Side-chain swaps in an antibody Fv against a Streptomyces MerR-type protein

The target is an HTH merR-type domain-containing protein from Streptomyces.

Target sequence: MAPNFPLMTASDAASLAGVRPGTIRNWRYLGYITPVASRTSRYPLYDIAEVLATCGRRGCTRELCAAAAAEHDLEDVLLRGMLVNAA

Starting Fv, with the heavy and light chains each numbered sequentially: VH: EVQLVESGGGLVQPGGSLRLSCAASGFTLQFSIMHWVRQAPGKGLEWIGEILFNSEITNVHEKFKDRFTISVDKAKNSAYLQMNSLRAEDTAVYYCTRTKLTRGSTDAMDVWGQGTLVTVSS VL: DIQLTQSPSSLSASVGDRVTITCRASESISLDGINYLQWYQQKPGKAPKLLIYAASNLESGVPSRFSGSGSGTDFTLTISSLQPEDFATYYCQQSRSDYTFGQGTKLEIK

The predicted pose of the binder on its target:
């Protein structure tokens, strides 16, 4: 069963990751992040866990990602992405 | 402890304007979609529109788009319904309600305010 | 808009009866195995209260005599043994495309 994590728009994800919304849209275009299926296609929604994982892999602002990971108990998700980035 | 409280209802003349407020307590609206739903006396429920609290993306039903606007104030943990060009048929109890913006199958309106009465009359 | 039609529009029943209320959607409100259908109870002068979400899931704190079933376009709310506090108006609501409520079913004491 999928965890019941918060969903966020590209704008919300950008604020969390410390990047511009255009960066989130480029991540989607390049296949680095995938929006969650939803009942509407008007605004793609992203799972916070996938945002944090992508943030780790892309080397985003660590302070914002680390704070959000701690808030949502997702430090392992962020750490795994950072390990991929370092390799 | 988790509550939504509407305010701002009252008597207004046709053509007038009114702003309704919906304040959340016991939780934050950051990961919520806020909805406004109205119920005319003796009638059923009618969805007006929604706003994603954090991103402020709105979706107002076509019936109301030209007269009603939904907004939020993140600092006050509140949502608002601005109603303009009011008509007698807008007389109703107005509820705010929320759905969680979470990865689940539910789009359930699980928290409702008590409602605020708007009466549009000469 | 997706239209929801409830049947019956009203009914009278006695305490202890089994009651079934139906909701029919004008098009399927099921997608990828998820039923975008909720049920609400509303008593006079009160806000609606969530009973059932995703067609068949009982909201926390709702008595187990309430149950929901269905998929596609046809959905059912069942109350297995009516209690005095169950006399109310019941609404179905779809969430697949925006939000639409059924017209309501008023359940009265016989």
């Amino acid at each position: 069963m999928a965890p019941n994590f918060p969903l966020m728009t590209a704008s919300d994800a950008a604020s969390l990751a410390g990047v511009r919304p255009g960066t989130i849209r480029n991540w989607r275009y390049l296949g680095y992040i995938t929006p969650v299926a939803s009942r509407t296609s008007r605004y793609p929604l992203y799972d916070i866990a996938e945002v944090l994982a992508t943030c780790g892999r892309r080397g985003c602002t660590r302070e914002l990602c680390a704070a959000a990971a701690a808030e949502h108990d997702l430090e392992d998700v962020l750490l795994r992405g950072m390990l991929v980035n370092a390799a | 402890e988790v509550q939504l409280v509407e305010s701002g209802g009252g008597l207004v003349q046709p053509g007038g304007s009114l702003r309704l407020s919906c304040a959340a307590s016991g939780f934050t609206l950051q990961f919520s979609i806020m909805h406004w739903v109205r119920q005319a006396p003796g009638k059923g429920l009618e969805w007006i529109g929604e706003i994603l609290f954090n991103s402020e993306i709105t979706n107002v039903h076509e019936k109301f788009k030209d007269r009603f606007t939904i907004s939020v104030d993140k600092a006050k943990n509140s949502a608002y319904l601005q109603m303009n060009s009011l008509r007698a048929e807008d007389t109703a109890v107005y509820y705010c309600t929320r759905t969680k913006l979470t990865r689940g199958s539910t789009d359930a309106m699980d928290v409702w305010g008590q409602g605020t009465l708007v009466t549009v009359s000469s | 808009d997706i239209q929801l039609t409830q049947s019956p529009s009203s009914l009278s029943a006695s305490v202890g009866d089994r009651v079934t209320i139906t909701c029919r959607a004008s098009e399927s409100i099921s997608l990828d195995g998820i039923n975008y259908l909720q049920w609400y109870q509303q008593k006079p002068g009160k806000a609606p209260k969530l009973l059932i979400y995703a067609a068949s899931n009982l909201e926390s704190g709702v008595p187990s005599r309430f149950s929901g079933s269905g998929s596609g376009t046809d959905f059912t709310l069942t109350i297995s043994s009516l209690q005095p506090e169950d006399f109310a108006t019941y609404y179905c609501q779809q969430s697949r495309s925006d939000y639409t409520f059924g017209q309501g079913t008023k359940l009265e004491i016989k």

All structures and changes in binding described here are a computational model's predictions, not measurements.

The first candidate carries heavy R103T + G104N + D107T, all in CDR-H3, and is predicted to bind more weakly than the starting design, which remains the parent. Opposite charges give way to threonines, and a flexible glycine gains a side chain. Neither design can be placed reliably on the target, so no contact explains the loss.

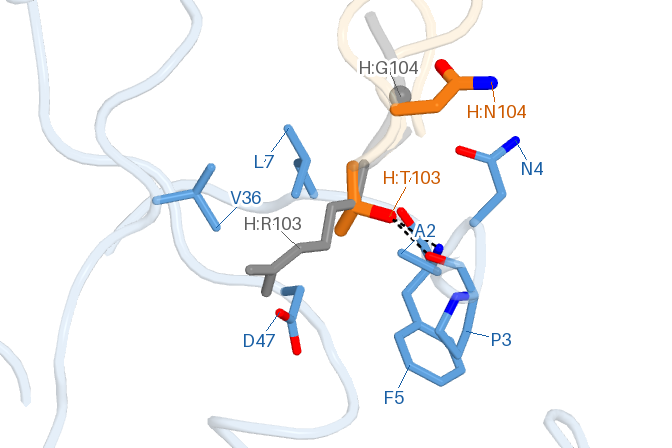
Heavy R103T and G104N near target A2, N4, F5 and D47, with old side chains gray, new ones orange and target residues blue. Dashes in these pictures mark polar contacts in a single prediction; the discussion ignores those that don't recur across predictions.

Heavy L101Q, alone in CDR-H3, gives a predicted loss. Glutamine puts a polar amide where leucine offers only hydrocarbon. The position may prefer a nonpolar side chain, though there is no dependable binding geometry to support that inference.

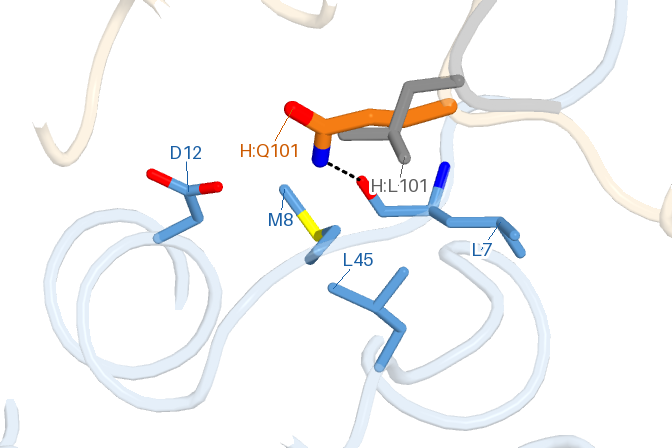
Heavy L101Q with target L7, M8, D12 and L45.

With heavy N54H + L101W + G104D, predicted affinity falls. CDR-H2 gains an imidazole, while CDR-H3 gains a bulky indole and a negative charge. The placement of the Fv stays uncertain, and the effects of the swaps cannot be separated.

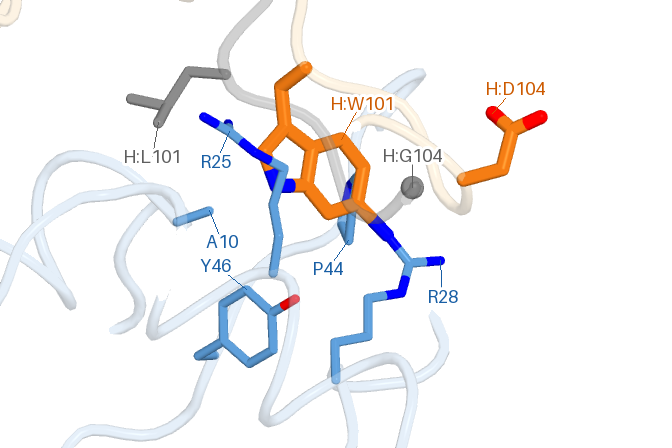
Heavy L101W and G104D near target A10, R25, R28, P44 and Y46, with the old binder laid onto the new pose.

Heavy T102S + R103T + D107T is predicted to bind more weakly. In CDR-H3, position 102 keeps its hydroxyl but sheds a methyl group, and positions 103 and 107 lose their charges. The last two swaps also appear in the first candidate, which casts suspicion on them without isolating either.

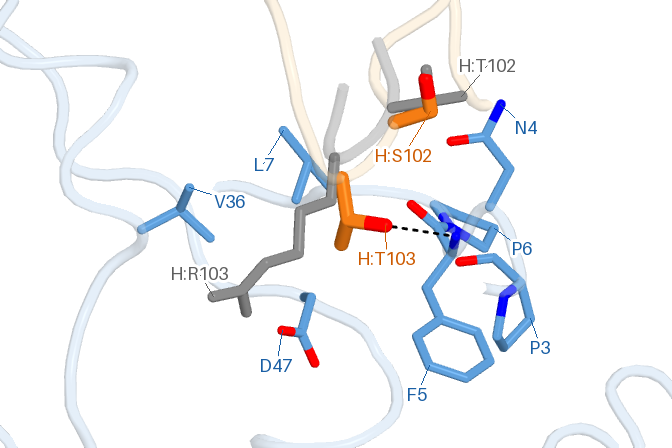
Heavy R103T and T102S beside target N4, F5, P6 and D47.

The combination heavy N54Q + L101M + R103Y brings a predicted loss. It lengthens an amide in CDR-H2 and, in CDR-H3, trades a branched side chain for a flexible one and a cation for an aromatic ring. No trustworthy contacts are available to say which change matters.

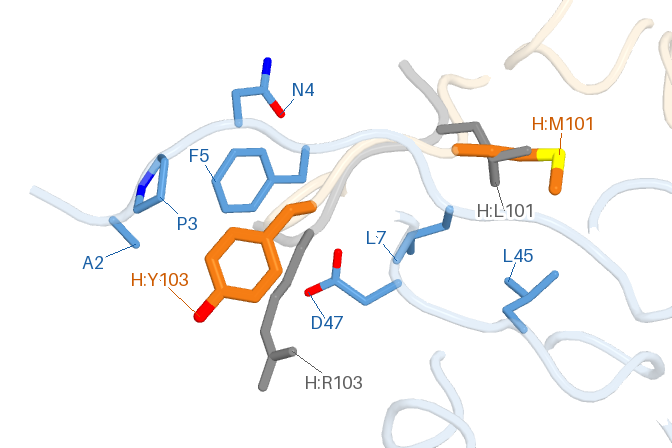
Heavy R103Y and L101M among target N4, F5, L7, L45 and D47.

In CDR-L3, light S95L + R96N + Y99R leaves predicted affinity about the same. Unlike the parent, this candidate settles into a definite position: light L95 lies against target R39, light R99 grazes target T40, and light N96 has no consistent partner. These contacts bring no clear advantage, and the swaps are not kept.

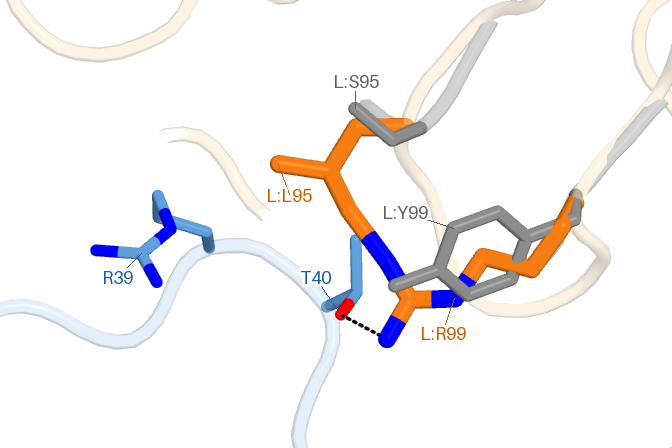
Light Y99R and S95L with target R39 and T40.

Predicted affinity falls with heavy L52I + S55R + T102S. CDR-H2 receives a differently branched hydrocarbon and a long cation in place of a small serine, while CDR-H3 loses a methyl group. The complex is too uncertain to supply a structural reason.

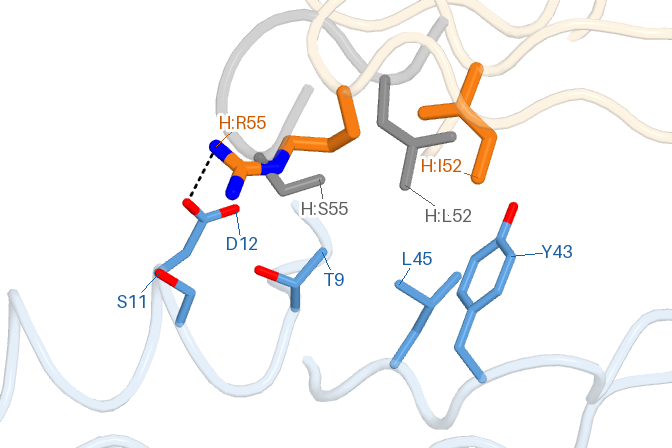
Heavy S55R and L52I near target T9, D12, Y43 and L45.

Heavy L101V + G104K + light S95E is predicted to bind more weakly. It shortens a nonpolar side chain in CDR-H3 and adds a positive charge there and a negative one in CDR-L3. Again no reliable contacts account for the result, and the starting design is still the parent.

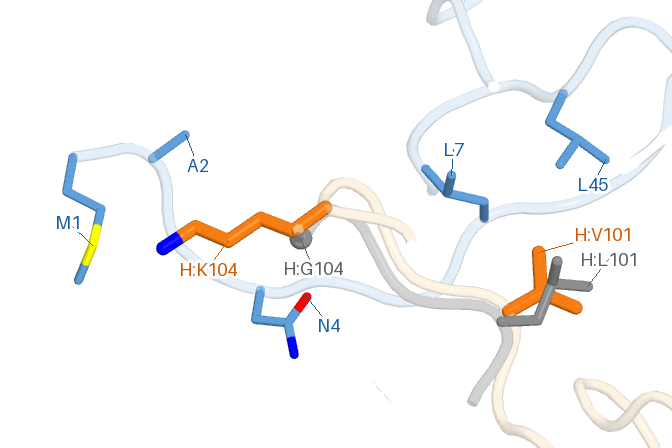
Heavy L101V and G104K with target A2, N4, L7 and L45.

The single swap heavy G104H yields a predicted gain and becomes the parent. Where the glycine version has no settled position, heavy H104 rests against target A2 and N4. Its side chain hydrogen-bonds to the backbone of target A2, and its own backbone bonds to target N4. An imidazole combines a flat packing surface with hydrogen-bonding nitrogens, which plausibly suits the target's N-terminal loop. Asparagine, aspartate and lysine appear here only alongside other swaps, so their individual effects are unknown.

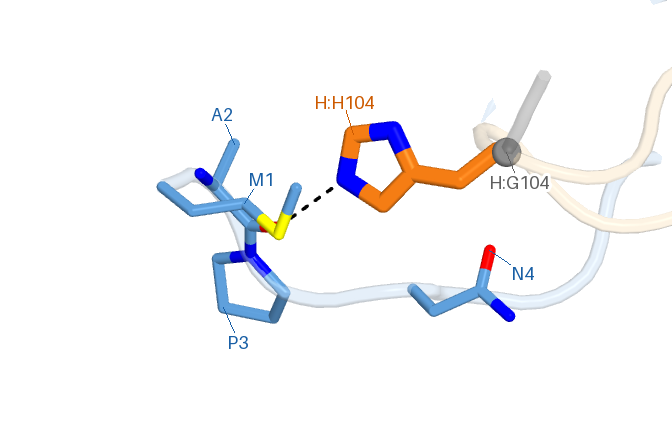
Heavy G104H beside target M1, A2, P3 and N4.

With heavy T102Q + R103W + H104F, the modelled interface deteriorates sharply. In the parent, heavy T102 hydrogen-bonds to target N4 and fits against target N4, F5 and P6. Heavy R103 bonds through its backbone to target N4 and F5 and forms a salt bridge with target D47. Tryptophan cannot supply that charge, and phenylalanine lacks the hydrogen-bonding nitrogens of histidine. Together these changes may explain why the candidate no longer docks convincingly.

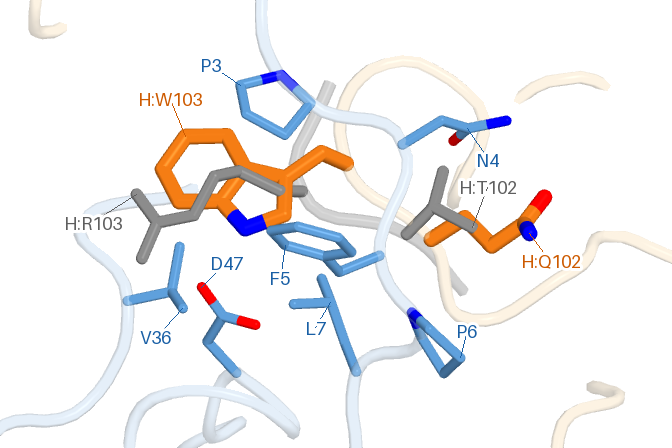
Heavy R103W and T102Q near target N4, F5, P6, V36 and D47.

Heavy N59K + light G33R + light N57Q makes no appreciable difference to predicted binding, and the parent stays. At heavy 59 in CDR-H2, lysine lies against target R42 as asparagine does. The light positions, in CDR-L1 and CDR-L2, make no lasting contact before or after, which fits the neutral result.

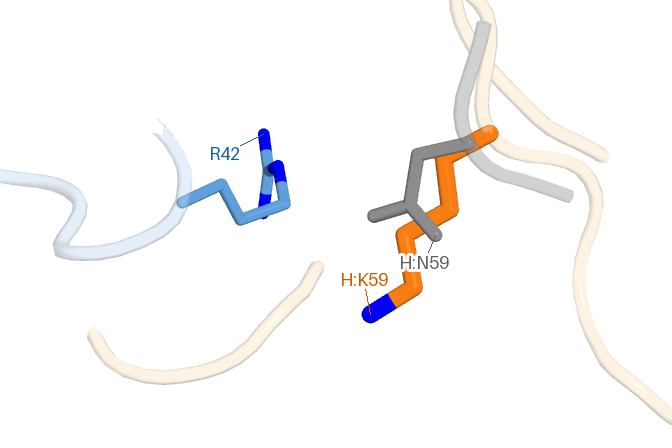
Heavy N59K next to target R42.

Heavy S105G + T106I + light G33R is predicted to bind much more tightly, and all three swaps pass into the parent. Heavy T106 has no stable partner, whereas isoleucine packs against target L7 and R39. Its hydrocarbon suits both a leucine and the aliphatic stem of an arginine. Heavy G105 only brushes target N4, where serine brushes N4 and R39, and light R33 holds no contact.

Elsewhere, heavy E50 gains a hydrogen bond to target Y43 and heavy R103 reaches target L7, while heavy F31 leaves target P6 and heavy N54 loses its hydrogen bond to target D12. The isoleucine offers the most direct explanation for the gain, but it is not tested alone, and glycine may help the loop adjust.

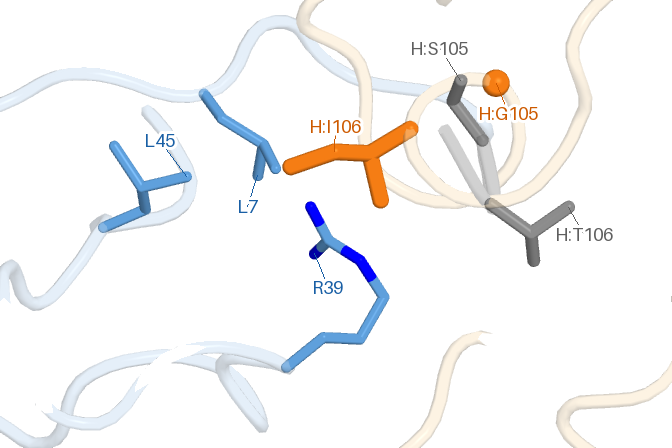
Heavy T106I and S105G with target L7, R39 and L45.

A large predicted loss follows heavy I33T + I57M + light S95D. In the parent, heavy I57 in CDR-H2 sits against target T9 and Y43, heavy I33 in CDR-H1 lightly touches target R39 and Y43, and light S95 has no regular contact. The candidate loses its defined position. Replacing both isoleucines may disturb the nonpolar surface around target Y43, although the new aspartate could also contribute.

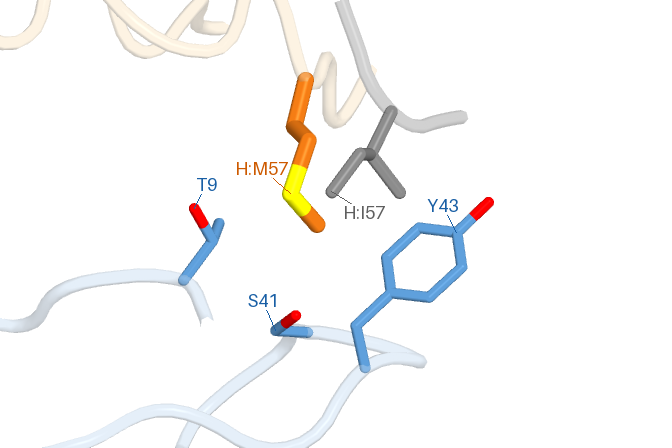
Heavy I57M near target T9, S41 and Y43.

For heavy L52Y + I106V + light L31I, predicted affinity falls steeply. Each swap alters a packing residue: heavy L52 meets target Y43, heavy I106 meets target L7 and R39, and light L31 in CDR-L1 meets target A37. Tyrosine is bulkier, valine is shorter, and isoleucine branches closer to the backbone. No reliable complex remains, suggesting that shape matters as well as hydrophobicity at one or more of these sites.

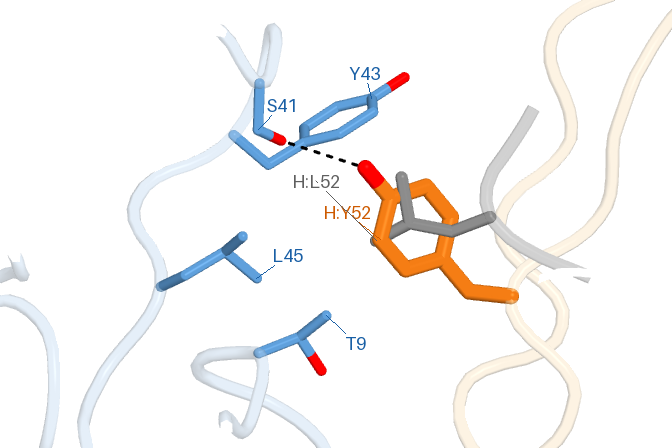
Heavy L52Y with target T9, S41, Y43 and L45.

Heavy T102E + D107E + light Y36F is predicted to bind far more weakly. Heavy E102 keeps the hydrogen bond and packing with target N4 but lacks threonine's contact with target F5, and neighboring heavy R103 stops packing against target N4 and L7. Previously unengaged positions do reach the target: heavy E107 skims target S38 and R39, and light F36 lies against target S38. A reasonable inference is that a long, charged glutamate at 102 unsettles the CDR-H3 fit by more than these additions repay.

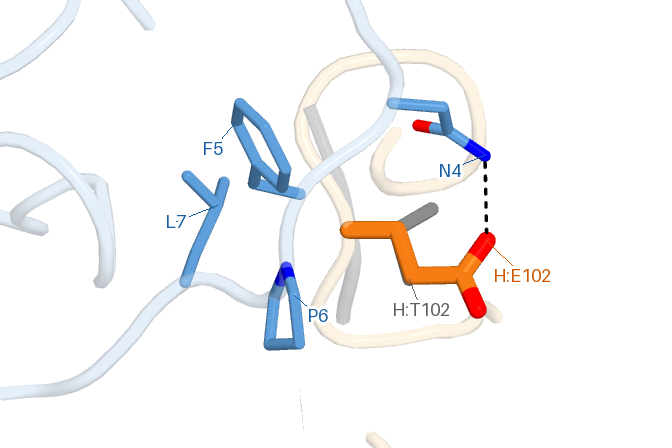
Heavy T102E beside target N4, F5, P6 and L7.

Under heavy E50F + L52P + N54D, all in CDR-H2, the modelled interface deteriorates greatly. The parent holds target Y43 through a hydrogen bond from heavy E50 and packing from heavy L52. Phenylalanine cannot make that bond, proline constrains the backbone, and aspartate adds a negative charge where heavy N54 just reaches the acidic target D12. Any of these could hurt, but the candidate's placement is too uncertain to tell.

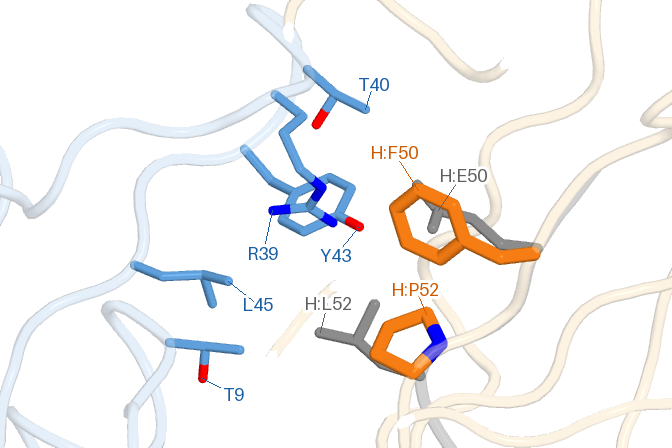
Heavy L52P and E50F near target R39, Y43 and L45, with the candidate laid onto the parent's pose.

Predicted affinity rises with heavy F31S + light Y36H + light N57Q, which becomes the parent. Light H36 in CDR-L1 packs against target S38, where tyrosine has no persistent contact. Heavy 31 in CDR-H1 is unengaged either way, and light 57 gives up a faint touch on target M1. New packing also joins light L31 to target S38, light D32 to target A37, and heavy T102 to target P6. The smaller ring may let CDR-L1 sit closer. However, phenylalanine also reaches target S38 in a losing candidate, and neither swap is isolated, so the gain belongs to the group.

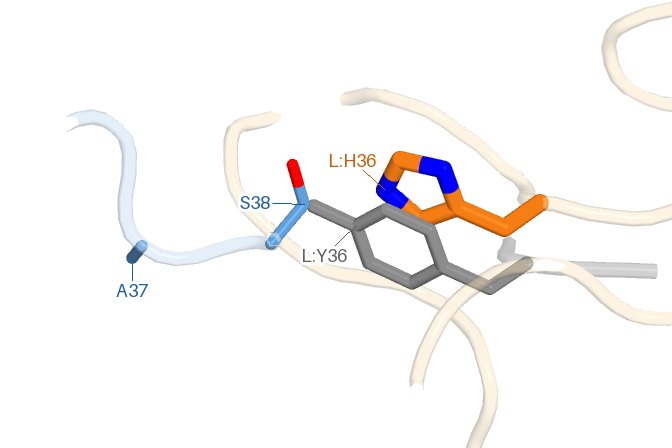
Light Y36H with target A37 and S38.

Heavy G105A + light D32A + light S97G produces a predicted loss and is not kept. Light D32 hydrogen-bonds to the backbone of target A37 and S38, while alanine, lacking the carboxylate, scarcely reaches A37. Heavy 105 still brushes target N4, and light 97 shifts a glancing contact from target T40 to R39. Heavy L101, T102 and R103 lose packing with target L7, P6 and V36, respectively. Heavy D107 gains a salt bridge with target R39, apparently too little to offset the lost bonds and packing.

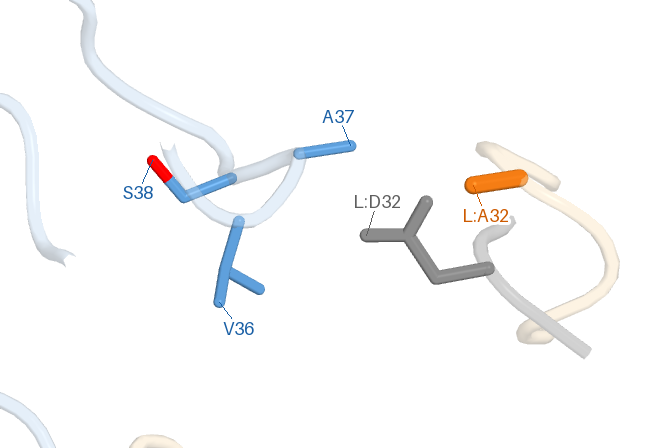
Light D32A beside target V36, A37 and S38.

The best design overall carries heavy F31S + G104H + S105G + T106I and light G33R + Y36H + N57Q. It is predicted to bind much more tightly than the start, with moderate confidence in the modelled interface.

Final Fv: VH: EVQLVESGGGLVQPGGSLRLSCAASGFTLQSSIMHWVRQAPGKGLEWIGEILFNSEITNVHEKFKDRFTISVDKAKNSAYLQMNSLRAEDTAVYYCTRTKLTRHGIDAMDVWGQGTLVTVSS VL: DIQLTQSPSSLSASVGDRVTITCRASESISLDRINHLQWYQQKPGKAPKLLIYAASQLESGVPSRFSGSGSGTDFTLTISSLQPEDFATYYCQQSRSDYTFGQGTKLEIK

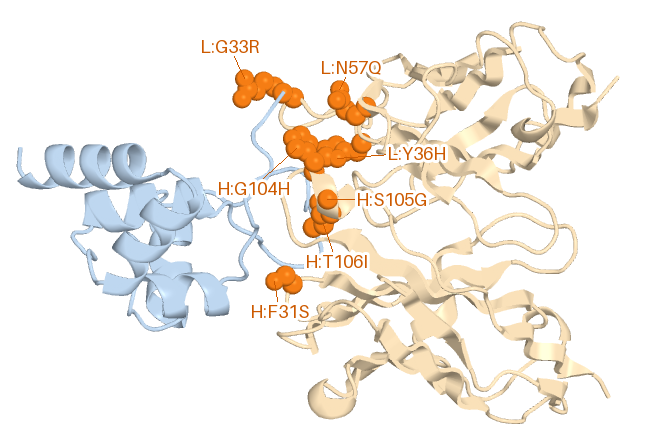
The whole final complex, with the target pale blue, the binder pale orange and side chains that differ from the start as orange spheres.

The predictions favor a binder whose CDR-H3 follows the target's N-terminal loop, with heavy L101 and R103 pairing backbone to backbone with target L7 and F5. The favored side chains are leucine at heavy 101 for target L7 and L45, a compact hydrogen-bonding threonine at 102 for target N4, a cation at 103 for target D47, histidine at 104 for target A2 and N4, and a nonpolar isoleucine at 106 for target L7 and R39. Only the preferences at 101 and 104 rest on single swaps.

Along the target loop from A37 to Y43, the predictions favor aliphatic heavy L52 and I57 against target Y43, with acidic heavy E50 bonding to that tyrosine and pairing with target R39. Light Y99 also hydrogen-bonds to target R39, while acidic light D98 and heavy N59 meet target R42. Light L31, D32 and H36 cover target A37 and S38, the aspartate bonding to their backbone.

The changes to avoid, judged mostly from grouped swaps, are replacing heavy R103 and H104 with hydrophobic aromatics, lengthening heavy T102, reshaping the aliphatic packing residues, and removing the carboxylates of heavy E50 or light D32. Candidates that add new contacts while loosening the CDR-H3 packing are predicted to bind more weakly.